Student: The site on this target, a DUF2267 domain-containing protein from Geotalea, centres on a proline ringed by antibody side chains. How do mutations around it fare?

The target is: MDYRSYMNQVMELPFINDEKAADSAIKTVLGVLASKIDEDWARELTNILPPELDFSTLRGQQQAPVQLSIDDFFSAVAEQMHLDWQQARDLVGRVFHCVKESEEGADIMGEIETKLPPDWAAIVDQA

The starting antibody Fv is: VH: QVQLQESGPGLVKPSETLSLTCTVSGYSFDDLSISNWIRQPFGKGLEWMGYILASGKTYFNPSLKNRVTISRDTSKNQFSLKLSSVTAADTAVYYCARWDIEDPKEYWGQGTTVTVSS VL: DIQMTQSPSSLSASVGDRVTITCRASQDDINYVNWYQQKPGKAPKLLIYYNDNLQSGVPSRFSGSGSGTDYTFTISSLQPEDIATYFCQQSMGRLYTFGGGTKLEIK

The two are predicted to dock like this:
Amino acid sequence: MDYRSYMNQVMELPFINDEKAADSAIKTVLGVLASKIDEDWARELTNILPPELDFSTLRGQQQAPVQLSIDDFFSAVAEQMHLDWQQARDLVGRVFHCVKESEEGADIMGEIETKLPPDWAAIVDQA
Amino acid sequence: QVQLQESGPGLVKPSETLSLTCTVSGYSFDDLSISNWIRQPFGKGLEWMGYILASGKTYFNPSLKNRVTISRDTSKNQFSLKLSSVTAADTAVYYCARWDIEDPKEYWGQGTTVTVSS
Amino acid sequence: DIQMTQSPSSLSASVGDRVTITCRASQDDINYVNWYQQKPGKAPKLLIYYNDNLQSGVPSRFSGSGSGTDYTFTISSLQPEDIATYFCQQSMGRLYTFGGGTKLEIK
């Protein structure tokens, strides 16, 4: 699946008004996910994503996984994107859904769920 | 607020199936929740048994070796526990608990004692 | 087997003391540790989630820290109402595992 498809699906959300916002949102959501898992699994994830979403873009030089609660994550997305909580929830779900649409993406996201605490895994699962 | 209450028989015979239901009431019902069963033998520690997601997917403590089934009835706002082939070691207080991801907040039932005896 | 080794199993301290309880995870992995308080005859109450996040309504004298395999729960100044058993709980992957508990008494 190419990056244009991700952008188009995220822009279906009524509160995402342009391509710059969609690009920022996708990279923020997937950057946090990539930052919460081991480096090996972050590389597995980015290997199946469009080239705009490569390892250096999402994870950078990070050595160890970030310990961030799901409520702090949603609050950060809401603040950064100027959204309320429900809109941030819808955005996160849409981005994870885009990844899961491909057979390879669904398989990798299923493996990543085994590396997450239950509430993070539930968000990924229900997307 | 959200309230949880366990219900079911307090006495179960060895080798039979223990069956409990948790009824969820109040105004907070959404798809971003984790519905758990936890037990505690008298005077002992807590043991997580398993949970069910809104999607219906279930995950269980490996130490219970496929004896556990958890199900959900969304029309009755309930989730249920079945534990097969019980022995005296399964005598405990059984709790249901719900983690609401968006609050975030965890809600517990008051617990119900189940005794496994002839 | 995933295990959480909680220590000490019991502890006595005076009002005003700093109390520390530890949990060690069996694997050096991404661990998210929660801390619970249980008073006799009552259901457990969540105090701290994700290592160091204080649940709403919980007094600020309670705190958590740690990473890797070693996690610590602290009461900065023990109060009489803190008599309880405390449990750590690891959340990792799709699973939860409780520690053995620490009975806290006040002298």
């Amino acid at each position: 699946m190419d990056y244009r498809s991700y952008m188009n699906q995220v822009m279906e959300l009524p509160f995402i008004n342009d391509e710059k916002a969609a690009d920022s949102a996708i990279k923020t959501v997937l950057g946090v996910l990539a930052s919460k898992i081991d480096e090996d699994w972050a590389r597995e994830l980015t290997n199946i994503l469009p080239p705009e979403l490569d390892f250096s873009t999402l994870r950078g030089q990070q050595q160890a996984p970030v310990q961030l609660s799901i409520d702090d994550f949603f609050s950060a997305v809401a603040e950064q994107m100027h959204l309320d909580w429900q809109q941030a929830r819808d955005l996160v779900g849409r981005v994870f859904h885009c990844v899961k649409e491909s057979e390879e993406g669904a398989d990798i996201m299923g493996e990543i769920e085994t590396k997450l605490p239950p509430d993070w895994a539930a968000i990924v699962d229900q997307a | 607020q959200v309230q949880l209450q366990e219900s079911g028989p307090g006495l179960v015979k060895p080798s039979e199936t223990l069956s409990l239901t948790c009824t969820v009431s109040g105004y907070s019902f959404d798809d971003l929740s984790i519905s758990n069963w936890i037990r505690q033998p008298f005077g002992k520690g807590l043991e997580w048994m398993g949970y069910i997601l809104a999607s219906g997917k279930t995950y269980f403590n490996p130490s219970l070796k496929n004896r556990v089934t958890i199900s959900r009835d969304t029309s009755k706002n309930q989730f249920s526990l079945k534990l097969s082939s019980v022995t005296a070691a399964d005598t405990a207080v059984y709790y249901c608990a719900r983690w609401d991801i968006e609050d975030p907040k965890e809600y517990w039932g008051q617990g119900t004692t189940v005794t496994v005896s002839s | 087997d995933i295990q959480m080794t909680q220590s000490p199993s019991s502890l006595s301290a005076s009002v005003g003391d700093r109390v520390t309880i530890t949990c060690r995870a069996s694997q050096d992995d991404i661990n998210y540790v929660n801390w619970y308080q249980q008073k006799p005859g009552k259901a457990p109450k969540l105090l701290i989630y994700y290592n160091d996040n204080l649940q709403s309504g919980v007094p600020s004298r309670f705190s958590g820290s740690g990473s890797g395999t070693d996690y610590t729960f602290t009461i900065s100044s023990l109060q009489p109402e803190d008599i309880a058993t405390y449990f750590c709980q690891q959340s990792m992957g799709r699973l939860y595992t409780f520690g053995g508990g620490t009975k806290l008494e006040i002298k």

Tutor: That is target Pro118, with acidic Glu113, Asp119 and Asp125 nearby. Every structure and outcome here is a computer prediction, with no experiment behind it. Numbering runs sequentially along each chain. Antibody residues are marked heavy-chain or light-chain, and the partners they contact belong to the target.

Student: What happens with heavy-chain Lys57Asn and light-chain Asn53Arg?

Tutor: Predicted affinity is higher, so this becomes the working design. In CDR-L2, light-chain Asn53 only grazes Ser69 and Asp72, whereas the longer, positive arginine hydrogen-bonds to Ser69 and forms a salt bridge with Asp72. That plausibly outweighs heavy-chain 57 trading its Asp125 salt bridge for a hydrogen bond, and light-chain Tyr49 losing its bond to Asp71.

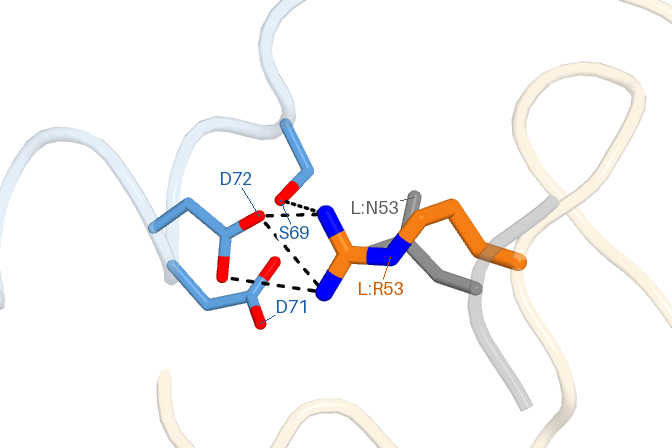
Light-chain Asn53Arg beside Ser69 and Asp72, with the old side chain gray, the new one orange and target residues blue. Here and below, any dashes link polar atoms that lie close in one sampled model; only those that persist from model to model count as bonds in the text.

Student: And heavy-chain Leu32Met, Ile34His and Ser55Met with light-chain Tyr96Phe?

Tutor: The calculation disfavors them. Heavy-chain Met32 and light-chain Phe96 keep their predecessors' contacts. Heavy-chain His34 still touches Pro118 but leaves Asp119, and heavy-chain Met55, lacking serine's hydroxyl, gives up the Asp125 hydrogen bond for contact with Gln126. Either loss could contribute.

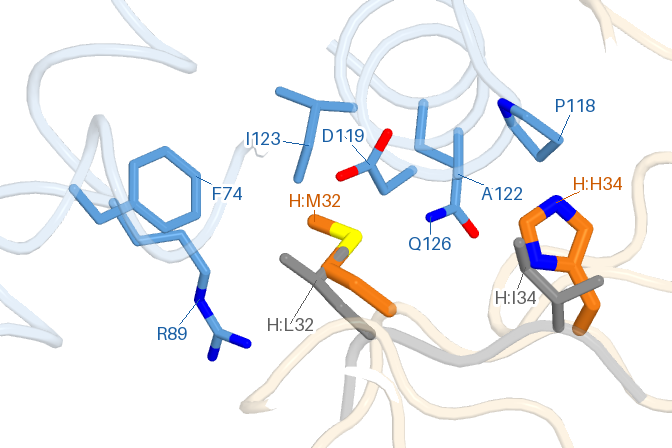
Heavy-chain Leu32Met and Ile34His near Arg89, Pro118, Asp119 and Ile123.

Student: What about heavy-chain Pro104Val with light-chain Arg94Asp?

Tutor: Predicted affinity is about the same, and the working design stays. Heavy-chain Val104 rests on Asp71 as the proline does. In CDR-L3, aspartate loses arginine's salt bridge to Glu113 and its bond to the Gly110 backbone. Those links may be dispensable, or offset by new contacts from CDR-H2.

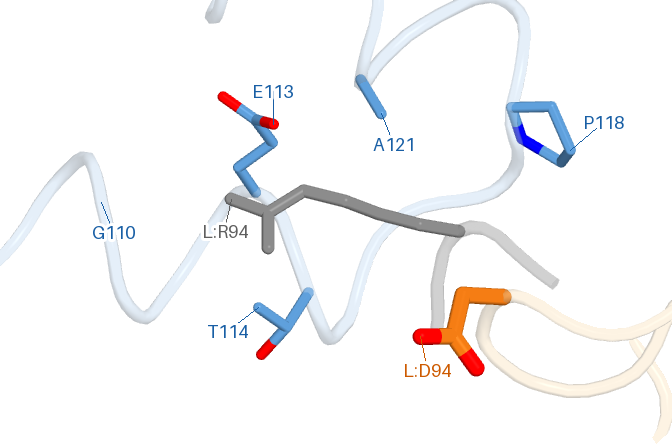
Light-chain Arg94Asp near Gly110, Glu113 and Thr114.

Student: How does heavy-chain Leu53Phe fare with light-chain Met92Tyr?

Tutor: This pair is favored by the calculation, and both mutations carry forward. In CDR-H2, leucine covers Ala122 and Asp125, while phenylalanine also reaches Ala121. Small alanines leave a helix surface that can suit a flat ring. Light-chain 92 has no stable contact before or after, so the phenylalanine is the likelier cause, though an indirect effect is possible.

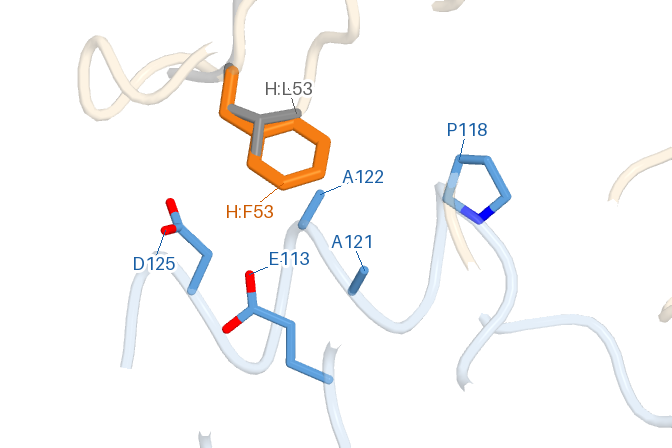
Heavy-chain Leu53Phe beside Ala121, Ala122 and Asp125.

Student: Take heavy-chain Phe53His with light-chain Asn31Val, Gly93Arg and Tyr96Leu.

Tutor: Predicted affinity is much lower. Heavy-chain His53 hydrogen-bonds to Asp125 but leaves Ala121. Light-chain Val31 loses asparagine's bond to the Lys115 backbone, and light-chain Leu96 falls away from Pro118. Light-chain Arg93 puts a positive charge beside Lys115, where repulsion is likely.

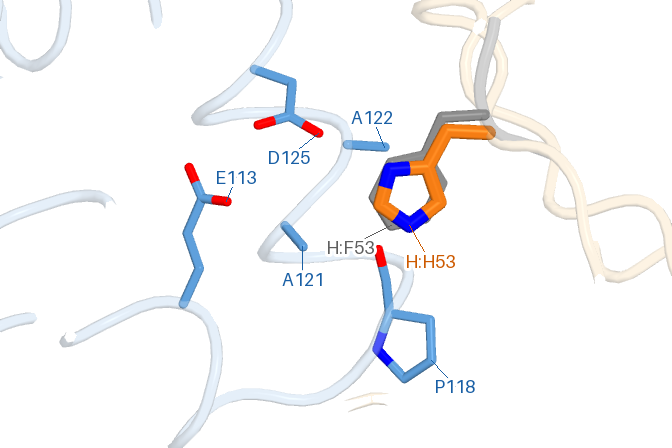
Heavy-chain Phe53His beside Ala121, Ala122 and Asp125.

Student: What of heavy-chain Leu32Phe, Ser55Tyr and Tyr59Lys with light-chain Arg94Ile?

Tutor: They are strongly disfavored by the calculation. No reliable binding arrangement emerges, so the new contacts are unknown. The mutations put bulkier residues against Arg89 and Asp125 and remove the arginine that pairs with Glu113, but I cannot single out a cause.

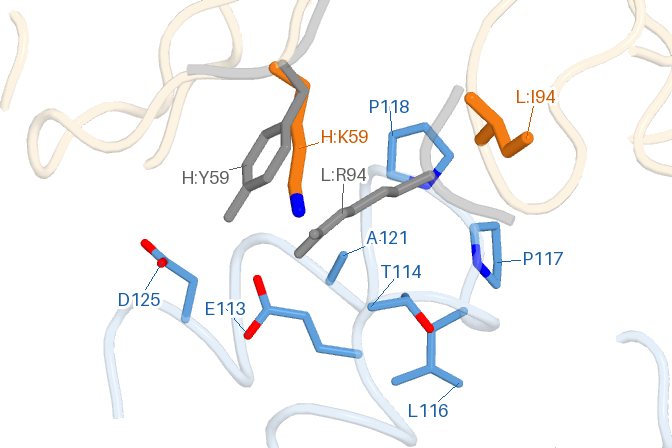
Light-chain Arg94Ile and heavy-chain Tyr59Lys, laid onto the earlier design's pose near Glu113, Thr114 and Asp125.

Student: And heavy-chain Asp30Thr and Asn57Lys with light-chain Ser91Thr and Arg94Thr?

Tutor: Predicted affinity is higher, and all four enter the working design. Light-chain Thr94 gives up the Glu113 salt bridge but keeps the backbone pairing with Leu116, extends it to Thr114, and adds a side-chain hydrogen bond to the Leu116 backbone. Light-chain Thr91, a methyl group larger than serine, settles against Pro118, and heavy-chain Tyr59 now lies on Glu113 and Thr114.

Heavy-chain 30 stays out of steady contact, and the restored heavy-chain Lys57 only brushes Asp125, where asparagine makes a hydrogen bond. I infer that the closer fit of CDR-L3 drives the gain.

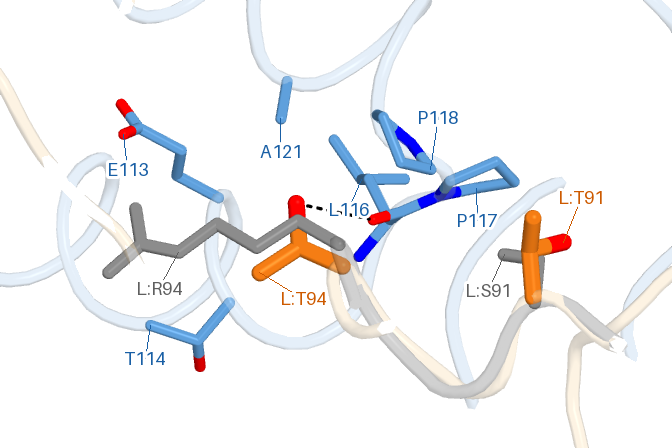
Light-chain Arg94Thr and Ser91Thr beside Thr114, Leu116 and Pro118.

Student: What do heavy-chain Asp31Glu and Ile101Met do with light-chain Tyr32Arg and Arg53Asn?

Tutor: The calculation strongly disfavors them. The complex is too uncertain to read new contacts from. The variant removes the light-chain tyrosine on Pro117 and the arginine bridging to Asp72, both plausible costs, while also altering the heavy-chain residues on Gln126 and Asp119.

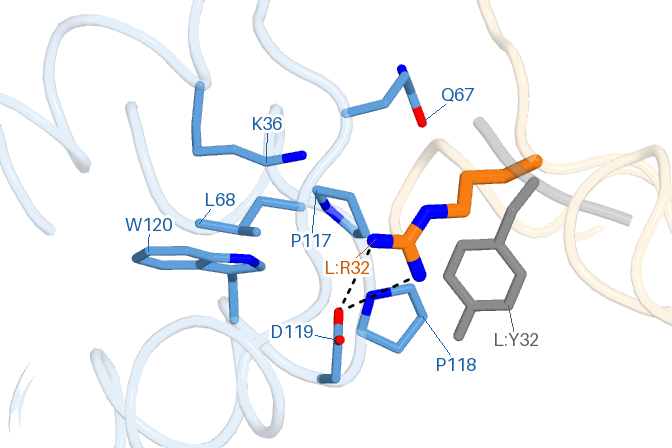
Light-chain Tyr32Arg near Gln67, Pro117 and Asp119.

Student: How about heavy-chain Phe53Lys and Tyr59Arg with light-chain Tyr32Trp and Thr94Val?

Tutor: Predicted affinity is far lower, again without a trustworthy pose. Valine has threonine's shape but no hydroxyl to offer Leu116, and lysine seems a poor replacement for a ring lying on alanines. The residues contacting Glu113 and Pro117 change too, so these explanations are tentative.

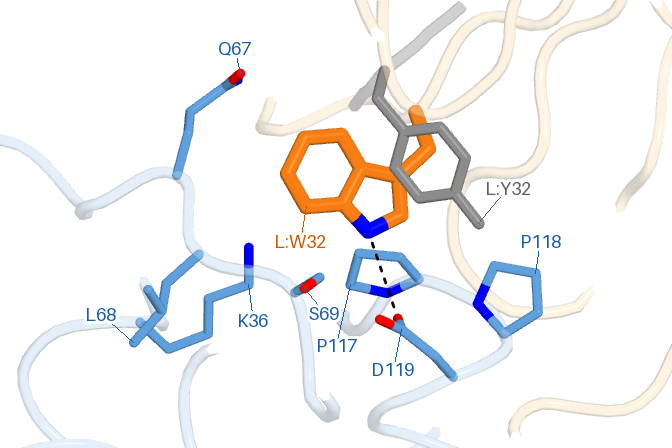
Light-chain Tyr32Trp near Gln67, Pro117 and Pro118.

Student: What happens with heavy-chain Tyr59Arg and light-chain Gly93Ile?

Tutor: This variant is heavily disfavored by the calculation. Arginine forms a salt bridge with Glu113, replacing tyrosine's hydrogen bond and its packing on Glu113 and Thr114. Isoleucine presses on Lys115, where glycine skims the target loop, and neighbouring light-chain Thr94 loses its backbone bond to Thr114 and its side-chain bond to Leu116. The added bulk may pry the loops apart.

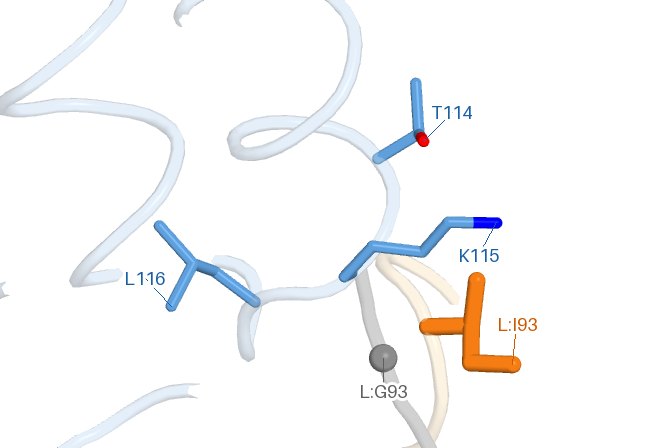
Light-chain Gly93Ile beside Thr114, Lys115 and Leu116.

Student: And heavy-chain Phe53Leu, Tyr59Asn and Ile101Leu with light-chain Arg53Lys?

Tutor: Much lower affinity is predicted. Heavy-chain Leu53 leaves Asp125, and heavy-chain Asn59 has no steady hold on Glu113 or Thr114. Light-chain Lys53 keeps the Asp72 salt bridge but lacks arginine's bond to Ser69. Heavy-chain Leu101 adds contact with Ile123, apparently too little to compensate.

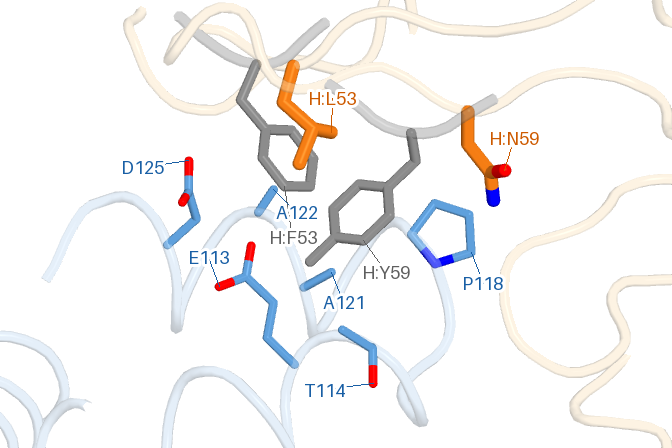
Heavy-chain Phe53Leu and Tyr59Asn near Glu113, Thr114, Ala122 and Asp125.

Student: What about heavy-chain Tyr51Met with light-chain Gly93Leu?

Tutor: Predicted affinity is lower. Methionine keeps tyrosine's contact with Pro118. Leucine leans on Lys115, and light-chain Thr94 loses the same bonds as it does beside isoleucine. That repetition, with a different accompanying mutation, suggests light-chain 93 has little room for a side chain.

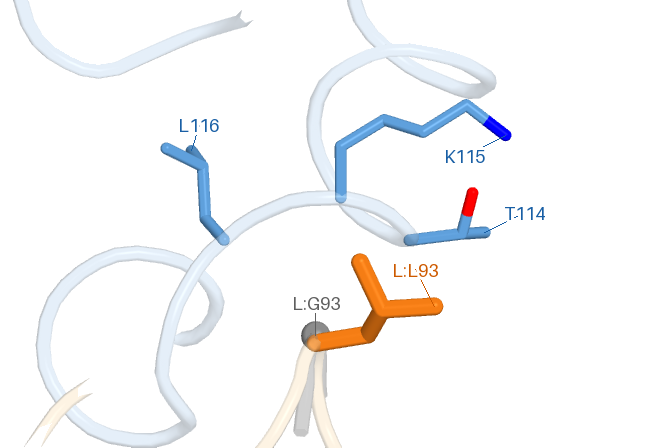
Light-chain Gly93Leu beside Thr114, Lys115 and Leu116.

Student: Take heavy-chain Phe53Leu and Glu102Met with light-chain Gly93Pro and Tyr96Asp.

Tutor: The calculation disfavors these by a wide margin. Heavy-chain Met102 touches Arg89 but cannot form glutamate's salt bridge, and heavy-chain Leu53 leaves Ala121. Light-chain Asp96 loses Pro118, while light-chain Thr94 loses its backbone pairing with Thr114 and Leu116, perhaps because the rigid proline reshapes CDR-L3.

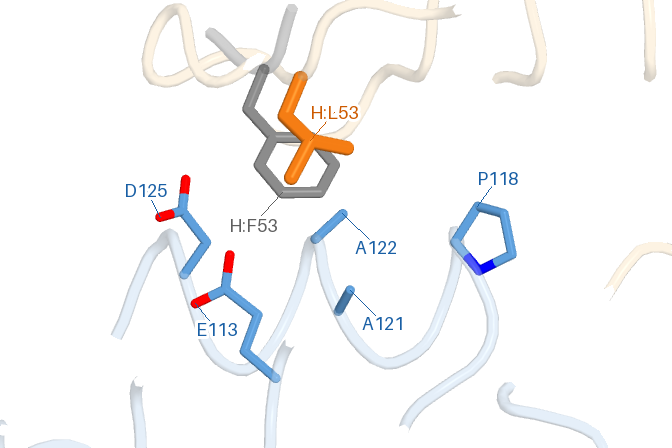
Heavy-chain Phe53Leu beside Ala121, Ala122 and Asp125.

Student: How do heavy-chain Lys57Arg and light-chain Tyr50Asn fare?

Tutor: Predicted affinity is essentially unchanged, so neither is kept. Arginine forms a salt bridge with Glu113, which lysine only grazes. Asparagine gives up tyrosine's packing on Ser69 and Asp119 and its hydrogen bond to Asp119. A gain and a loss may cancel, or both may be minor.

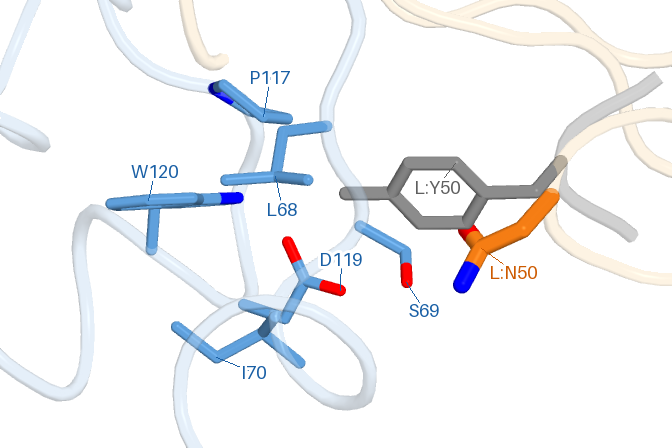
Light-chain Tyr50Asn near Ser69 and Asp119.

Student: And heavy-chain Ile34Gln with heavy-chain Ser55Arg?

Tutor: They are disfavored by the calculation. In CDR-H1, polar glutamine loses isoleucine's snug contact with Pro118 and Ala122. Arginine trades serine's Asp125 bond for hydrogen bonds to Gln126. Bonds at the target's exposed end may be worth less than packing at the centre of the site.

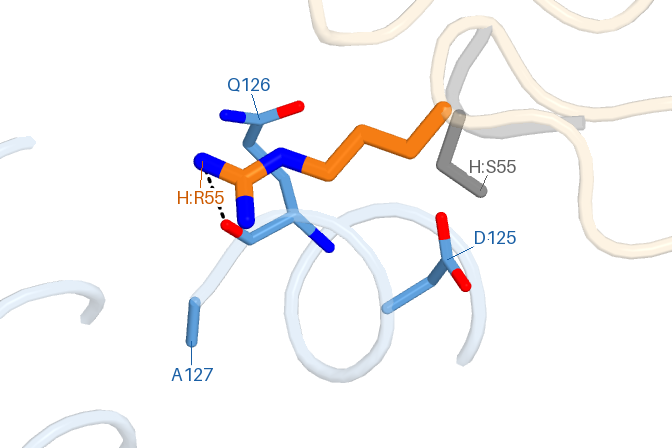
Heavy-chain Ser55Arg beside Asp125, Gln126 and Ala127.

Student: What of heavy-chain Phe53Trp with heavy-chain Tyr59Asn?

Tutor: Predicted affinity is much lower. Tryptophan covers the same residues as phenylalanine, but asparagine again loses Glu113 and Thr114, and light-chain Thr94 loses its backbone pairing. The tyrosine may help seat that pairing, though the larger tryptophan could also disturb it.

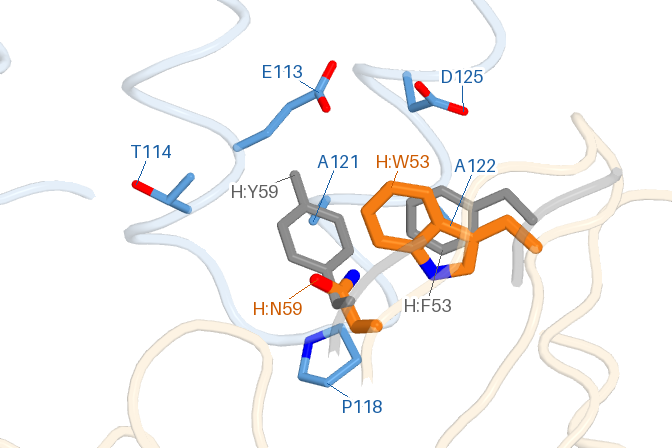
Heavy-chain Phe53Trp and Tyr59Asn near Glu113, Thr114, Ala121 and Ala122.

Student: What happens with light-chain Thr94Met and light-chain Tyr96Ile?

Tutor: The calculation strongly disfavors the pair. Methionine keeps the backbone pairing but loses threonine's packing on Thr114 and its side-chain bond to Leu116. Isoleucine scarcely reaches Pro118, which tyrosine's ring lies against. Backbone pairing alone appears insufficient.

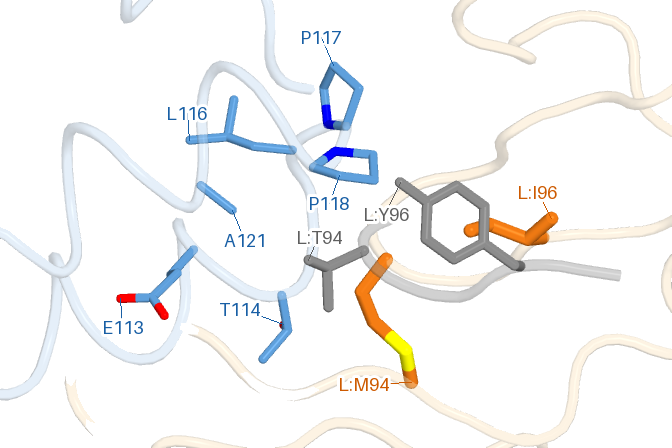
Light-chain Thr94Met and Tyr96Ile beside Thr114, Leu116 and Pro118.

Student: Which design comes out best overall?

Tutor: The working design from the seventh variant, with a confidently modelled interface and far higher predicted affinity than the start. It carries heavy-chain Asp30Thr and Leu53Phe, and light-chain Asn53Arg, Ser91Thr, Met92Tyr and Arg94Thr.

Its sequence is: VH: QVQLQESGPGLVKPSETLSLTCTVSGYSFTDLSISNWIRQPFGKGLEWMGYIFASGKTYFNPSLKNRVTISRDTSKNQFSLKLSSVTAADTAVYYCARWDIEDPKEYWGQGTTVTVSS VL: DIQMTQSPSSLSASVGDRVTITCRASQDDINYVNWYQQKPGKAPKLLIYYNDRLQSGVPSRFSGSGSGTDYTFTISSLQPEDIATYFCQQTYGTLYTFGGGTKLEIK

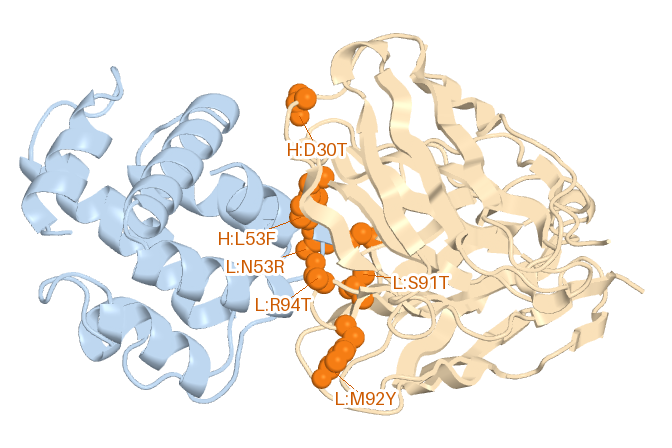
The whole final complex, with the target pale blue, the binder pale orange and side chains that differ from the start as orange spheres.

Student: So what does this target want from a binder?

Tutor: Every variant combines mutations, so individual preferences are inferred. The predictions favor a close fit around Pro118, supplied by heavy-chain Ile34 and Tyr51 and light-chain Thr91 and Tyr96. Along the neighbouring stretch from Thr114 to Leu116, they favor glycine at light-chain 93 and a small hydroxyl-bearing threonine at light-chain 94.

They also favor rings on the helix surfaces: heavy-chain Phe53 over Ala121 and Ala122, and heavy-chain Tyr59 over Glu113 and Thr114. Around the edge, the best design pairs light-chain Arg53 with Ser69 and Asp72, heavy-chain Glu102 with Arg89, and heavy-chain Ser55 with Asp125.

The predictions argue against bulk or proline at light-chain 93, hydrophobic residues at light-chain 94, long side chains at heavy-chain 55, and stripping packing from Pro118. They also argue against trading a well-seated ring for a charge, since a salt bridge to Glu113 does not by itself bring higher predicted affinity.